# Side-chain replacements in a minibinder against SRP9

The target was the signal recognition particle 9 kDa protein (SRP9), which pairs with SRP14 to bind the particle's RNA. Its site comprised an exposed β-strand edge and the helices beside it, which a 93-residue minibinder met mainly with its second strand and second helix.

Target sequence: MPYYQTWEEFARAAEKLYLTDPMKVRVVLKYRHCDGHLCMKVTDNAVCLQYKTDQAQDVKKIEKLHGKLMRLMVSKETHSGAMETD

Starting binder sequence: SEEDLPEGSQIVVEMILTIKKGGEIEFVMKRRPLPSKLTEKEVKKRLERNFQYLREIRKEKKRGGTIELKKIERIIKRQIKIDKKELEKILNQ

Here is the predicted structure of the unmutated complex.
Amino acid sequence: MPYYQTWEEFARAAEKLYLTDPMKVRVVLKYRHCDGHLCMKVTDNAVCLQYKTDQAQDVKKIEKLHGKLMRLMVSKETHSGAMETD
Amino acid sequence: SEEDLPEGSQIVVEMILTIKKGGEIEFVMKRRPLPSKLTEKEVKKRLERNFQYLREIRKEKKRGGTIELKKIERIIKRQIKIDKKELEKILNQ
């Protein structure tokens, strides 16, 4: 199925996929005005992980995971010590 | 692999914003290795594109989805800030 049913399973799988080969991964945010859903997709073109929600608390979770993946995307230049959150 | 990148290379985040007919907004991010640092021309082109994306996302926020689209706007603003700092370094050499 194209969508995870729980956030926790999606977030774990997305982070694992990214860390396996960060150079192959795309992170996609999709928003549709017609139904108000926000979808996060993490894919390397072979595996496609998706989570969709219209709930505000899930939007914050998506924001945090997306922010974490963003920081990992640039971390090669600054890998001494842990990156700050947010 | 990242460990095979030549000396002097860098990794940038590439962003693509697409606004489809019917109001679907798609924002794609990925890492892109570059063999050398961005030039002044390349940084200016990135800034022009990302300022246009910022205008587009702000327009879409007026139609709804303010919370969801605010995240995308924030990411675009952060990248603009990074590229402006890079441009300043290039111009001050």

All structures and changes in binding described here were computed, not measured. Each candidate was built on and compared with the template, meaning the best design up to that point. Residues belong to the binder unless marked as the target's.

## Glu2 to Tyr

Replacing Glu2 with Tyr was predicted to leave binding about the same. From the N-terminal loop, the glutamate had rested against target Met23 and Lys76, whereas the tyrosine found no lasting partner. The starting design remained the template.

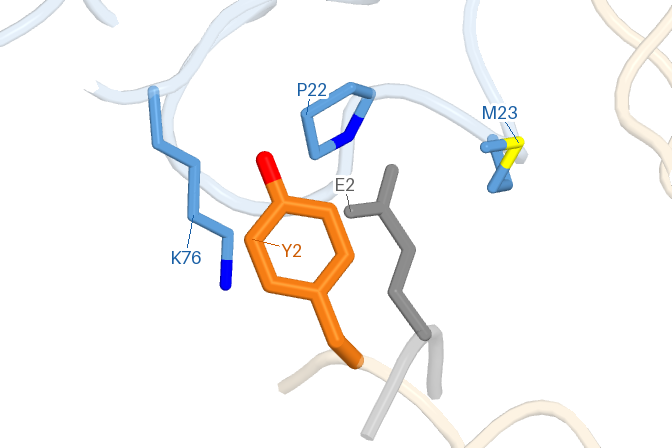
Glu2 to Tyr, with the old side chain gray, the new one orange, and target Pro22, Met23 and Lys76 blue. Throughout, dashed lines are the polar contacts of just the one model drawn; only those that persist from model to model count as bonds in the text.

## Glu3 to Phe

Glu3 to Phe was expected neither to help nor to hurt. The ring reached target Thr78, where the glutamate had made no steady contact, but this meeting of two loops apparently added little.

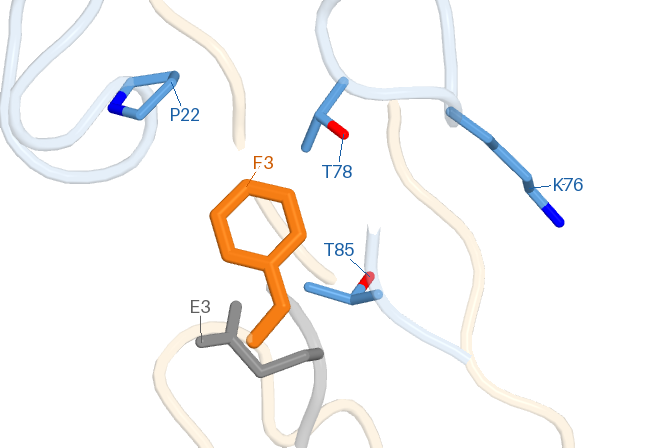
Glu3 to Phe, with target Pro22, Lys76, Thr78 and Thr85.

## Glu2 to Ile

Predicted stability hardly moved with Glu2 to Ile. Like tyrosine, isoleucine gave up the contacts with target Met23 and Lys76, suggesting that they were dispensable at this position.

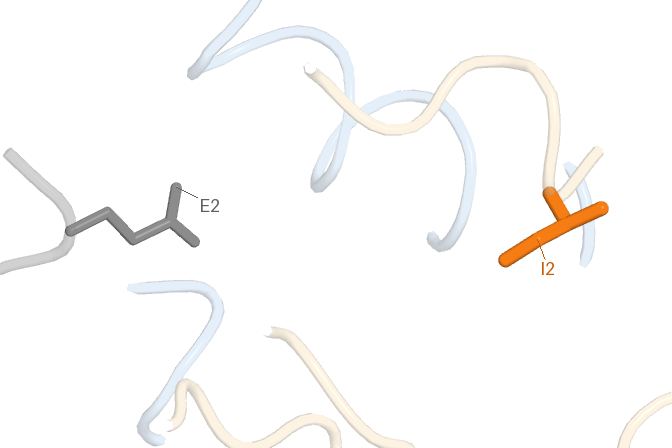
Glu2 to Ile, with the old binder laid onto the new pose.

## Glu24 to Asp and Met29 to Trp

Together, Glu24 to Asp and Met29 to Trp were predicted to destabilize the complex. Both lay in the second strand. Asp24 stayed against target Arg32 and hydrogen-bonded to the backbone of target His33. Trp29 kept methionine's contacts, adding packing against target Val27 and a hydrogen bond to target His66.

However, Gly23 and Glu60 both lost their hydrogen bonds to target His33. Either the shorter acid or the bulky indole may have disturbed that end of the interface, and the pair was dropped.

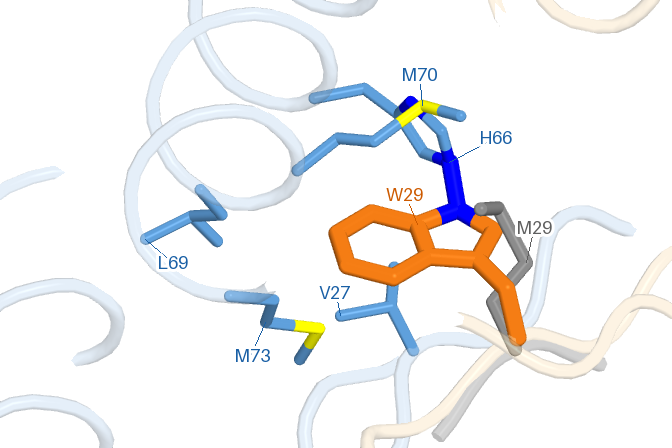
Met29 to Trp, with target Val27, His66, Leu69, Met70 and Met73.

## Gly23 to Trp and Pro33 to Ile

The candidate carrying Gly23 to Trp and Pro33 to Ile was predicted to stabilize the complex and became the template. At opposite ends of the second strand, position 23 kept its backbone hydrogen bond to target His33, and position 33 still lay against target Met23.

These contacts did not explain the gain. Both new residues generally suit a β-strand better than glycine or proline, so the strand may have become more regular, but neither could be credited alone.

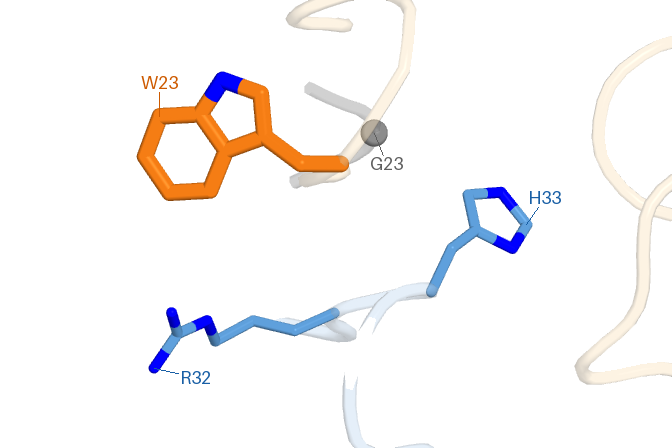
Gly23 to Trp, with target Arg32 and His33.

## Ile33 to Thr and Glu60 to Leu

Ile33 to Thr combined with Glu60 to Leu was expected to hurt badly and was not kept. The smaller, more polar threonine only grazed target Met23, while leucine in the first helix could not supply glutamate's hydrogen bond to target His33. The Gly65 backbone also lost its bond to target Tyr31. Either replacement could have been responsible.

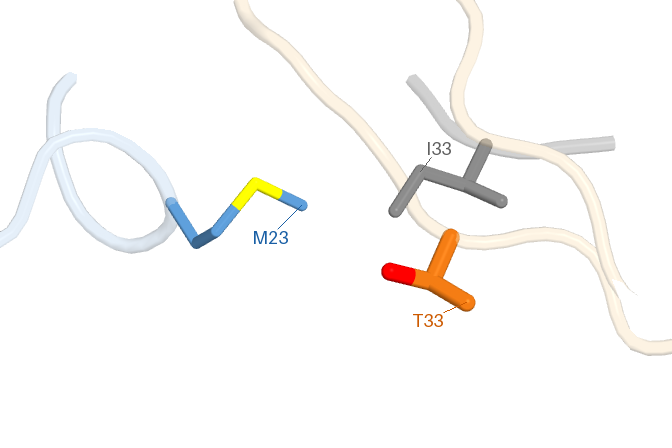
Ile33 to Thr, with target Met23.

## Ile11 to Glu

Changing Ile11 to Glu was predicted to destabilize the complex severely. In the template, this first-strand isoleucine touched target Lys76; the glutamate lay against target Met23 instead. Met29 lost target His66, Arg31 lost its bond to the backbone of target Ser75, and Glu68 came near the like-charged target Glu63. A charge in nonpolar surroundings may have shifted the whole binder, and Ile11 was retained.

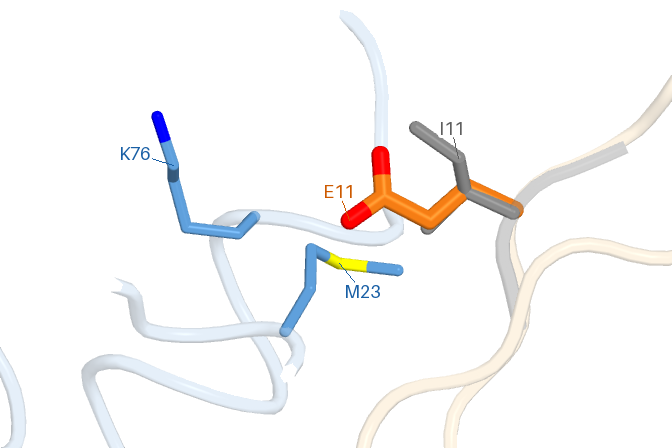
Ile11 to Glu, with target Met23 and Lys76 and the old binder laid onto the new pose.

## Glu26 to Ile and Lys37 to Trp

A large predicted destabilization ruled out Glu26 to Ile with Lys37 to Trp. On the second strand, Ile26 still touched target Lys30 but lost the salt bridge to it and the packing against target Val28. Ile25 and Glu60 also parted from target His33. Loop position 37 had no steady target contact before or after, although an indirect effect of the tryptophan remained possible.

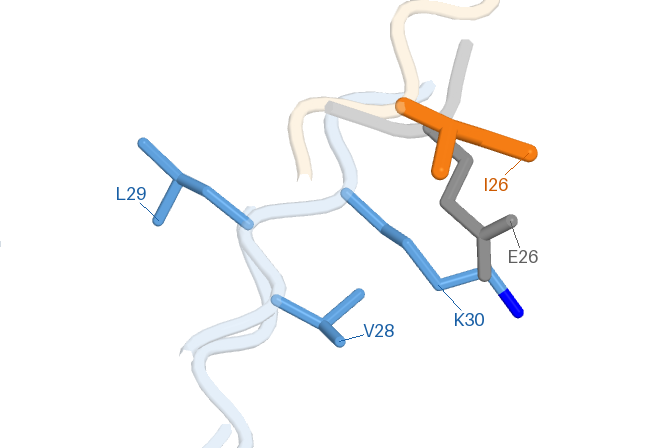
Glu26 to Ile, with target Val28, Leu29 and Lys30.

## Arg31 to Lys

Arg31 to Lys was expected to make little difference. Lysine preserved the strand's packing against target Met23 and Met73, and hydrogen-bonded to the target backbone at Glu77 instead of Met73 and Ser75. Either long, positive side chain seemed adequate, and the template kept arginine.

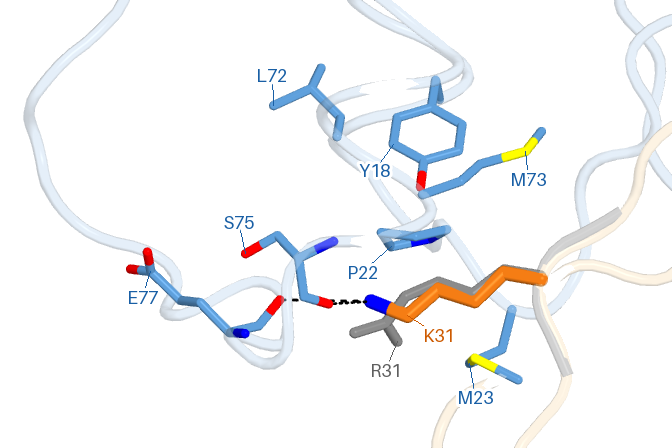
Arg31 to Lys, with target residues including Met23, Met73, Ser75 and Glu77.

## Lys71 to Ala

Shortening Lys71 to Ala was expected to help, and this candidate became the template. The second-helix lysine had touched target Glu63 and His66 and hydrogen-bonded to the former's backbone; alanine kept only the packing against target Glu63.

Elsewhere, Met15, Phe27 and Met29 gained contacts with target Met70, Leu29 and Leu69, respectively, although Ile25, Lys30 and Ile75 lost some packing. Removing the long side chain may have let the nonpolar surfaces settle together more closely.

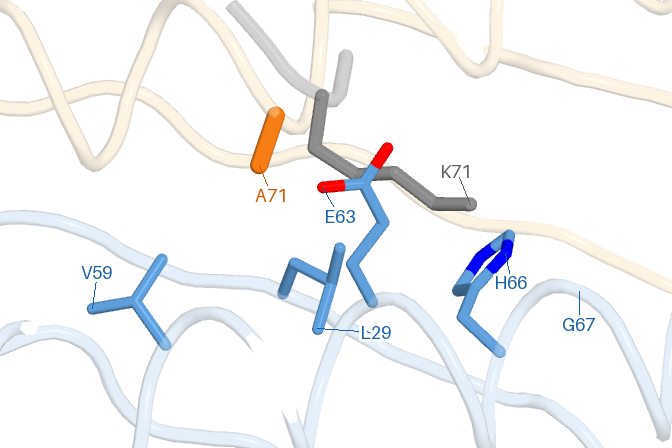
Lys71 to Ala, with target Leu29, Val59, Glu63, His66 and Gly67.

## Lys30 to Leu and Ile67 to Tyr

Lys30 to Leu with Ile67 to Tyr left predicted stability much as it was. Strand position 30 traded a hydrogen bond to the backbone of target Met23 for packing against target Arg26. On the second helix, Tyr67 kept target Val59 and also reached target Ala56 and Lys60. The wider coverage brought no evident benefit, and neither replacement was kept.

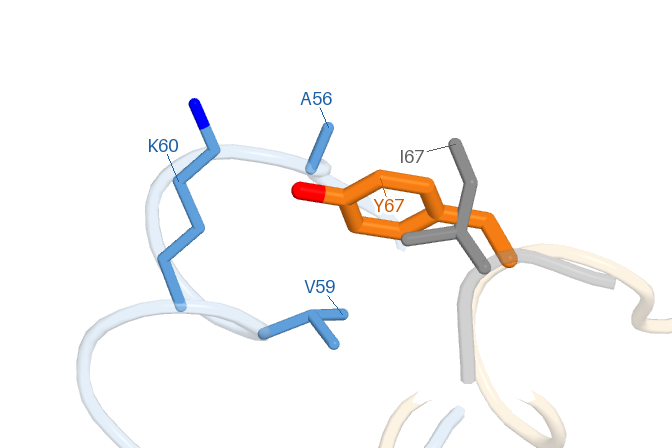
Ile67 to Tyr, with target Ala56, Val59 and Lys60.

## Ser1 to Glu and Met29 to Phe

Neither help nor harm was expected from Ser1 to Glu with Met29 to Phe. Ser1 had only brushed target Glu77, whereas Glu1 made backbone hydrogen bonds with target Thr78. Phe29 held the strand pairing and gained target Leu29 but lost target Leu69 and Met73. Phe27 and Ile72 in turn lost target Leu29, so packing seemed merely redistributed.

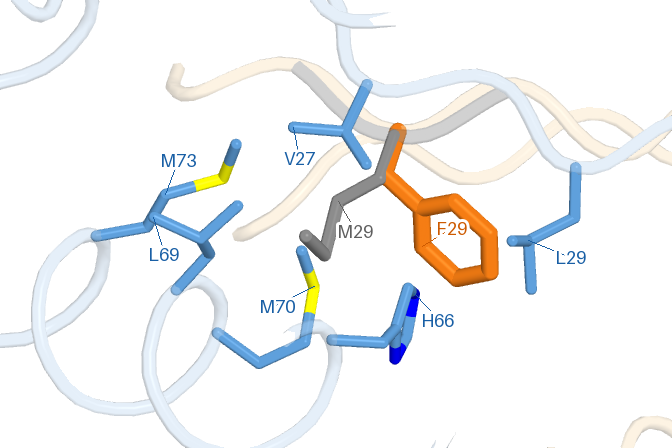
Met29 to Phe, with target Val27, Leu29, His66, Leu69, Met70 and Met73.

## Ile25 to Leu

Ile25 to Leu was predicted to be roughly neutral. Both residues paired with target Tyr31 through the backbone, an interaction that does not require a particular side-chain shape.

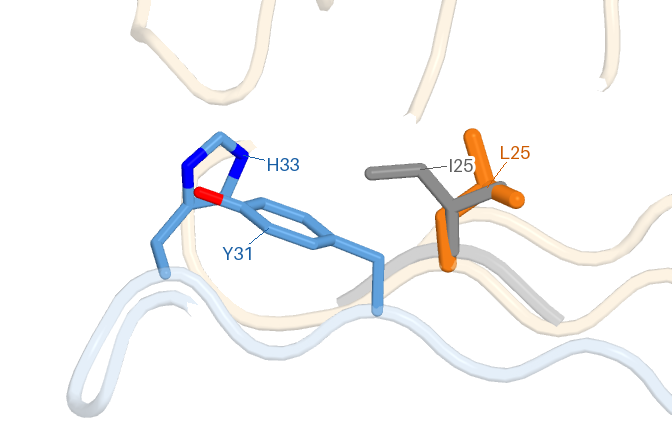
Ile25 to Leu, with target Tyr31 and His33.

## Ile25 to Val

Trimming Ile25 to Val had little predicted effect. The backbone bond to target Tyr31 again survived, suggesting tolerance for aliphatic residues of similar size. Isoleucine stayed in the template.

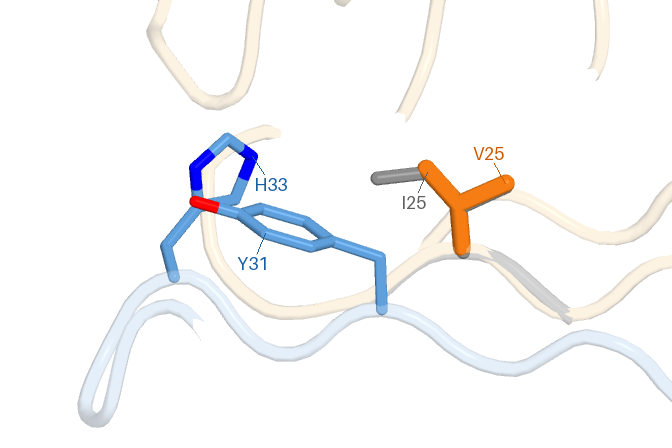
Ile25 to Val, with target Tyr31 and His33.

## Glu26 to Gln

With Glu26 changed to Gln, the complex was predicted to be about as stable as before. Glutamine lost target Lys30, salt bridge included, but stayed against target Val28, while Ile25 regained target His33. Loss of the salt bridge alone was therefore unlikely to explain the earlier result for Ile26 with Trp37.

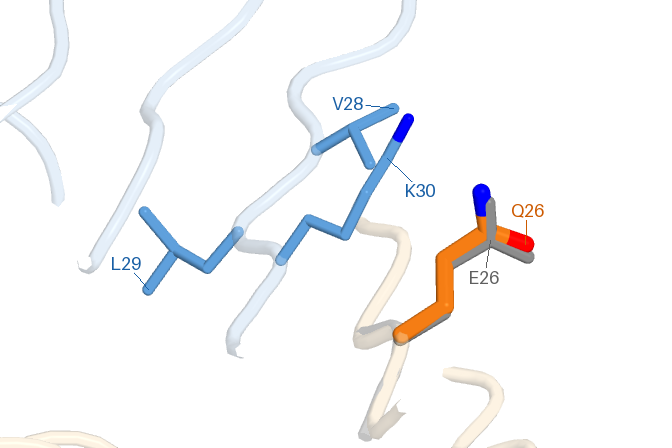
Glu26 to Gln, with target Val28, Leu29 and Lys30.

## Ile25 to Val and Phe27 to Trp

Pairing Ile25 to Val with Phe27 to Trp was expected to change little. Both positions kept their backbone bonds, and the indole retained phenylalanine's packing against target Leu29 while adding a hydrogen bond to target His66. Met15 also reached that histidine, but Gln79 lost target Met70, perhaps offsetting the gains.

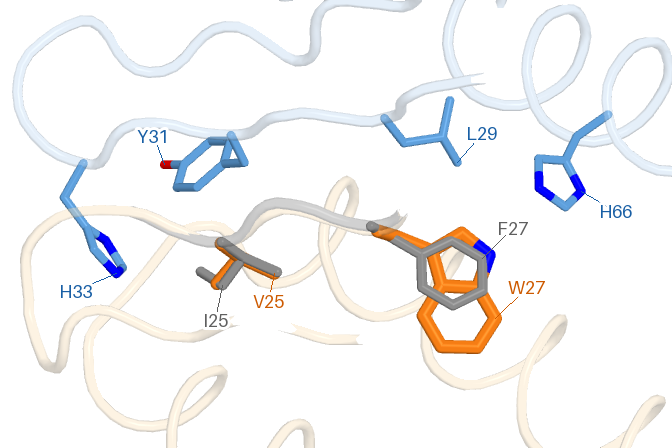
Phe27 to Trp and Ile25 to Val, with target Leu29, Tyr31, His33 and His66.

## Trp23 to Gly and Ile67 to Ala

Trp23 to Gly with Ile67 to Ala was predicted neither to stabilize nor to destabilize the complex appreciably. Gly23 lost the backbone bond to target His33, and Ala67 scarcely reached target Val59, isoleucine's former partner. The salt bridges from Glu24 and Glu26 to target Arg32 and Lys30 also disappeared. This tolerance hinted that Ile33 mattered more than Trp23 in their joint gain, though no candidate isolated either.

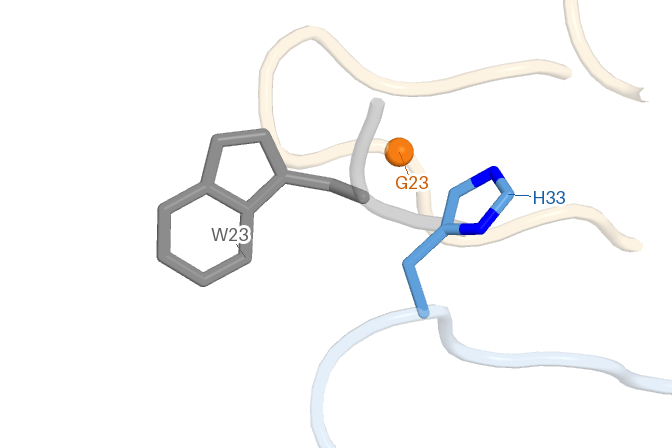
Trp23 to Gly, with target His33.

## Lys30 to Phe and Glu60 to His

Predicted binding stayed about level with Lys30 to Phe and Glu60 to His, so the template stood. Like leucine, Phe30 exchanged the bond to target Met23 for packing against target Arg26. His60 lay against target His33 and preserved the hydrogen bond that Leu60 had lost, consistent with a preference for a polar residue there.

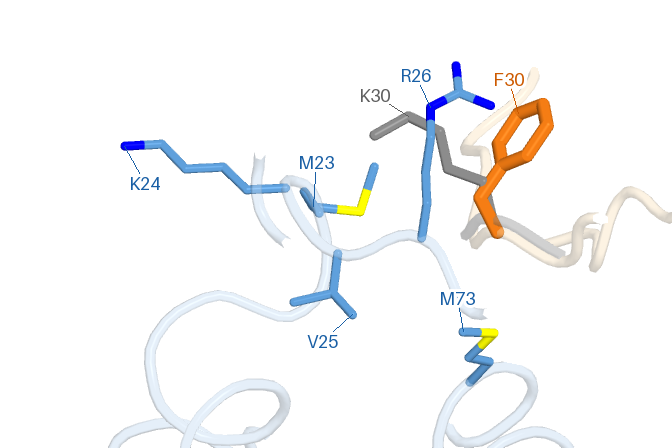
Lys30 to Phe, with target Met23, Lys24, Val25, Arg26 and Met73.

## Gly23 to Trp, Pro33 to Ile and Lys71 to Ala together

The best design carried Gly23 to Trp, Pro33 to Ile and Lys71 to Ala. It was predicted to form a far more stable complex than the starting design, and its interface was modelled with confidence.

Final binder sequence: SEEDLPEGSQIVVEMILTIKKGWEIEFVMKRRILPSKLTEKEVKKRLERNFQYLREIRKEKKRGGTIELKAIERIIKRQIKIDKKELEKILNQ

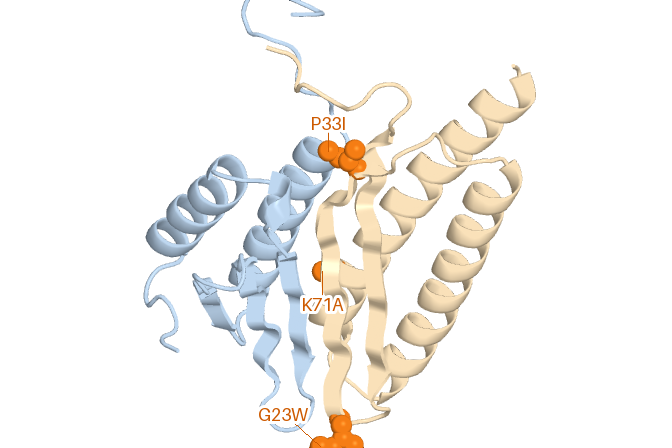
The final complex, with the target pale blue, the binder pale orange and side chains that differ from the start as orange spheres.

The predictions favored a binder strand whose backbone at positions 23, 25, 27 and 29 paired with target His33, Tyr31, Leu29 and Val27. Nonpolar packing accompanied it: an aromatic residue at 27 against target Leu29, Met or Phe at 29 against target His66 and Met70, and Ile at 33 against target Met23. They also favored nonpolar Ile at 11 and small Ala at 71, and were compatible with Arg or Lys at 31, Glu or Gln at 26, and a hydrogen-bonding Glu or His at 60.

The clearest thing to avoid was Glu at 11. Asp24 with Trp29, Thr33 with Leu60, and Ile26 with Trp37 were also expected to hurt, though each was tested only as a pair. Extra contacts at the N-terminus or from larger residues at 30 and 67 offered no predicted advantage.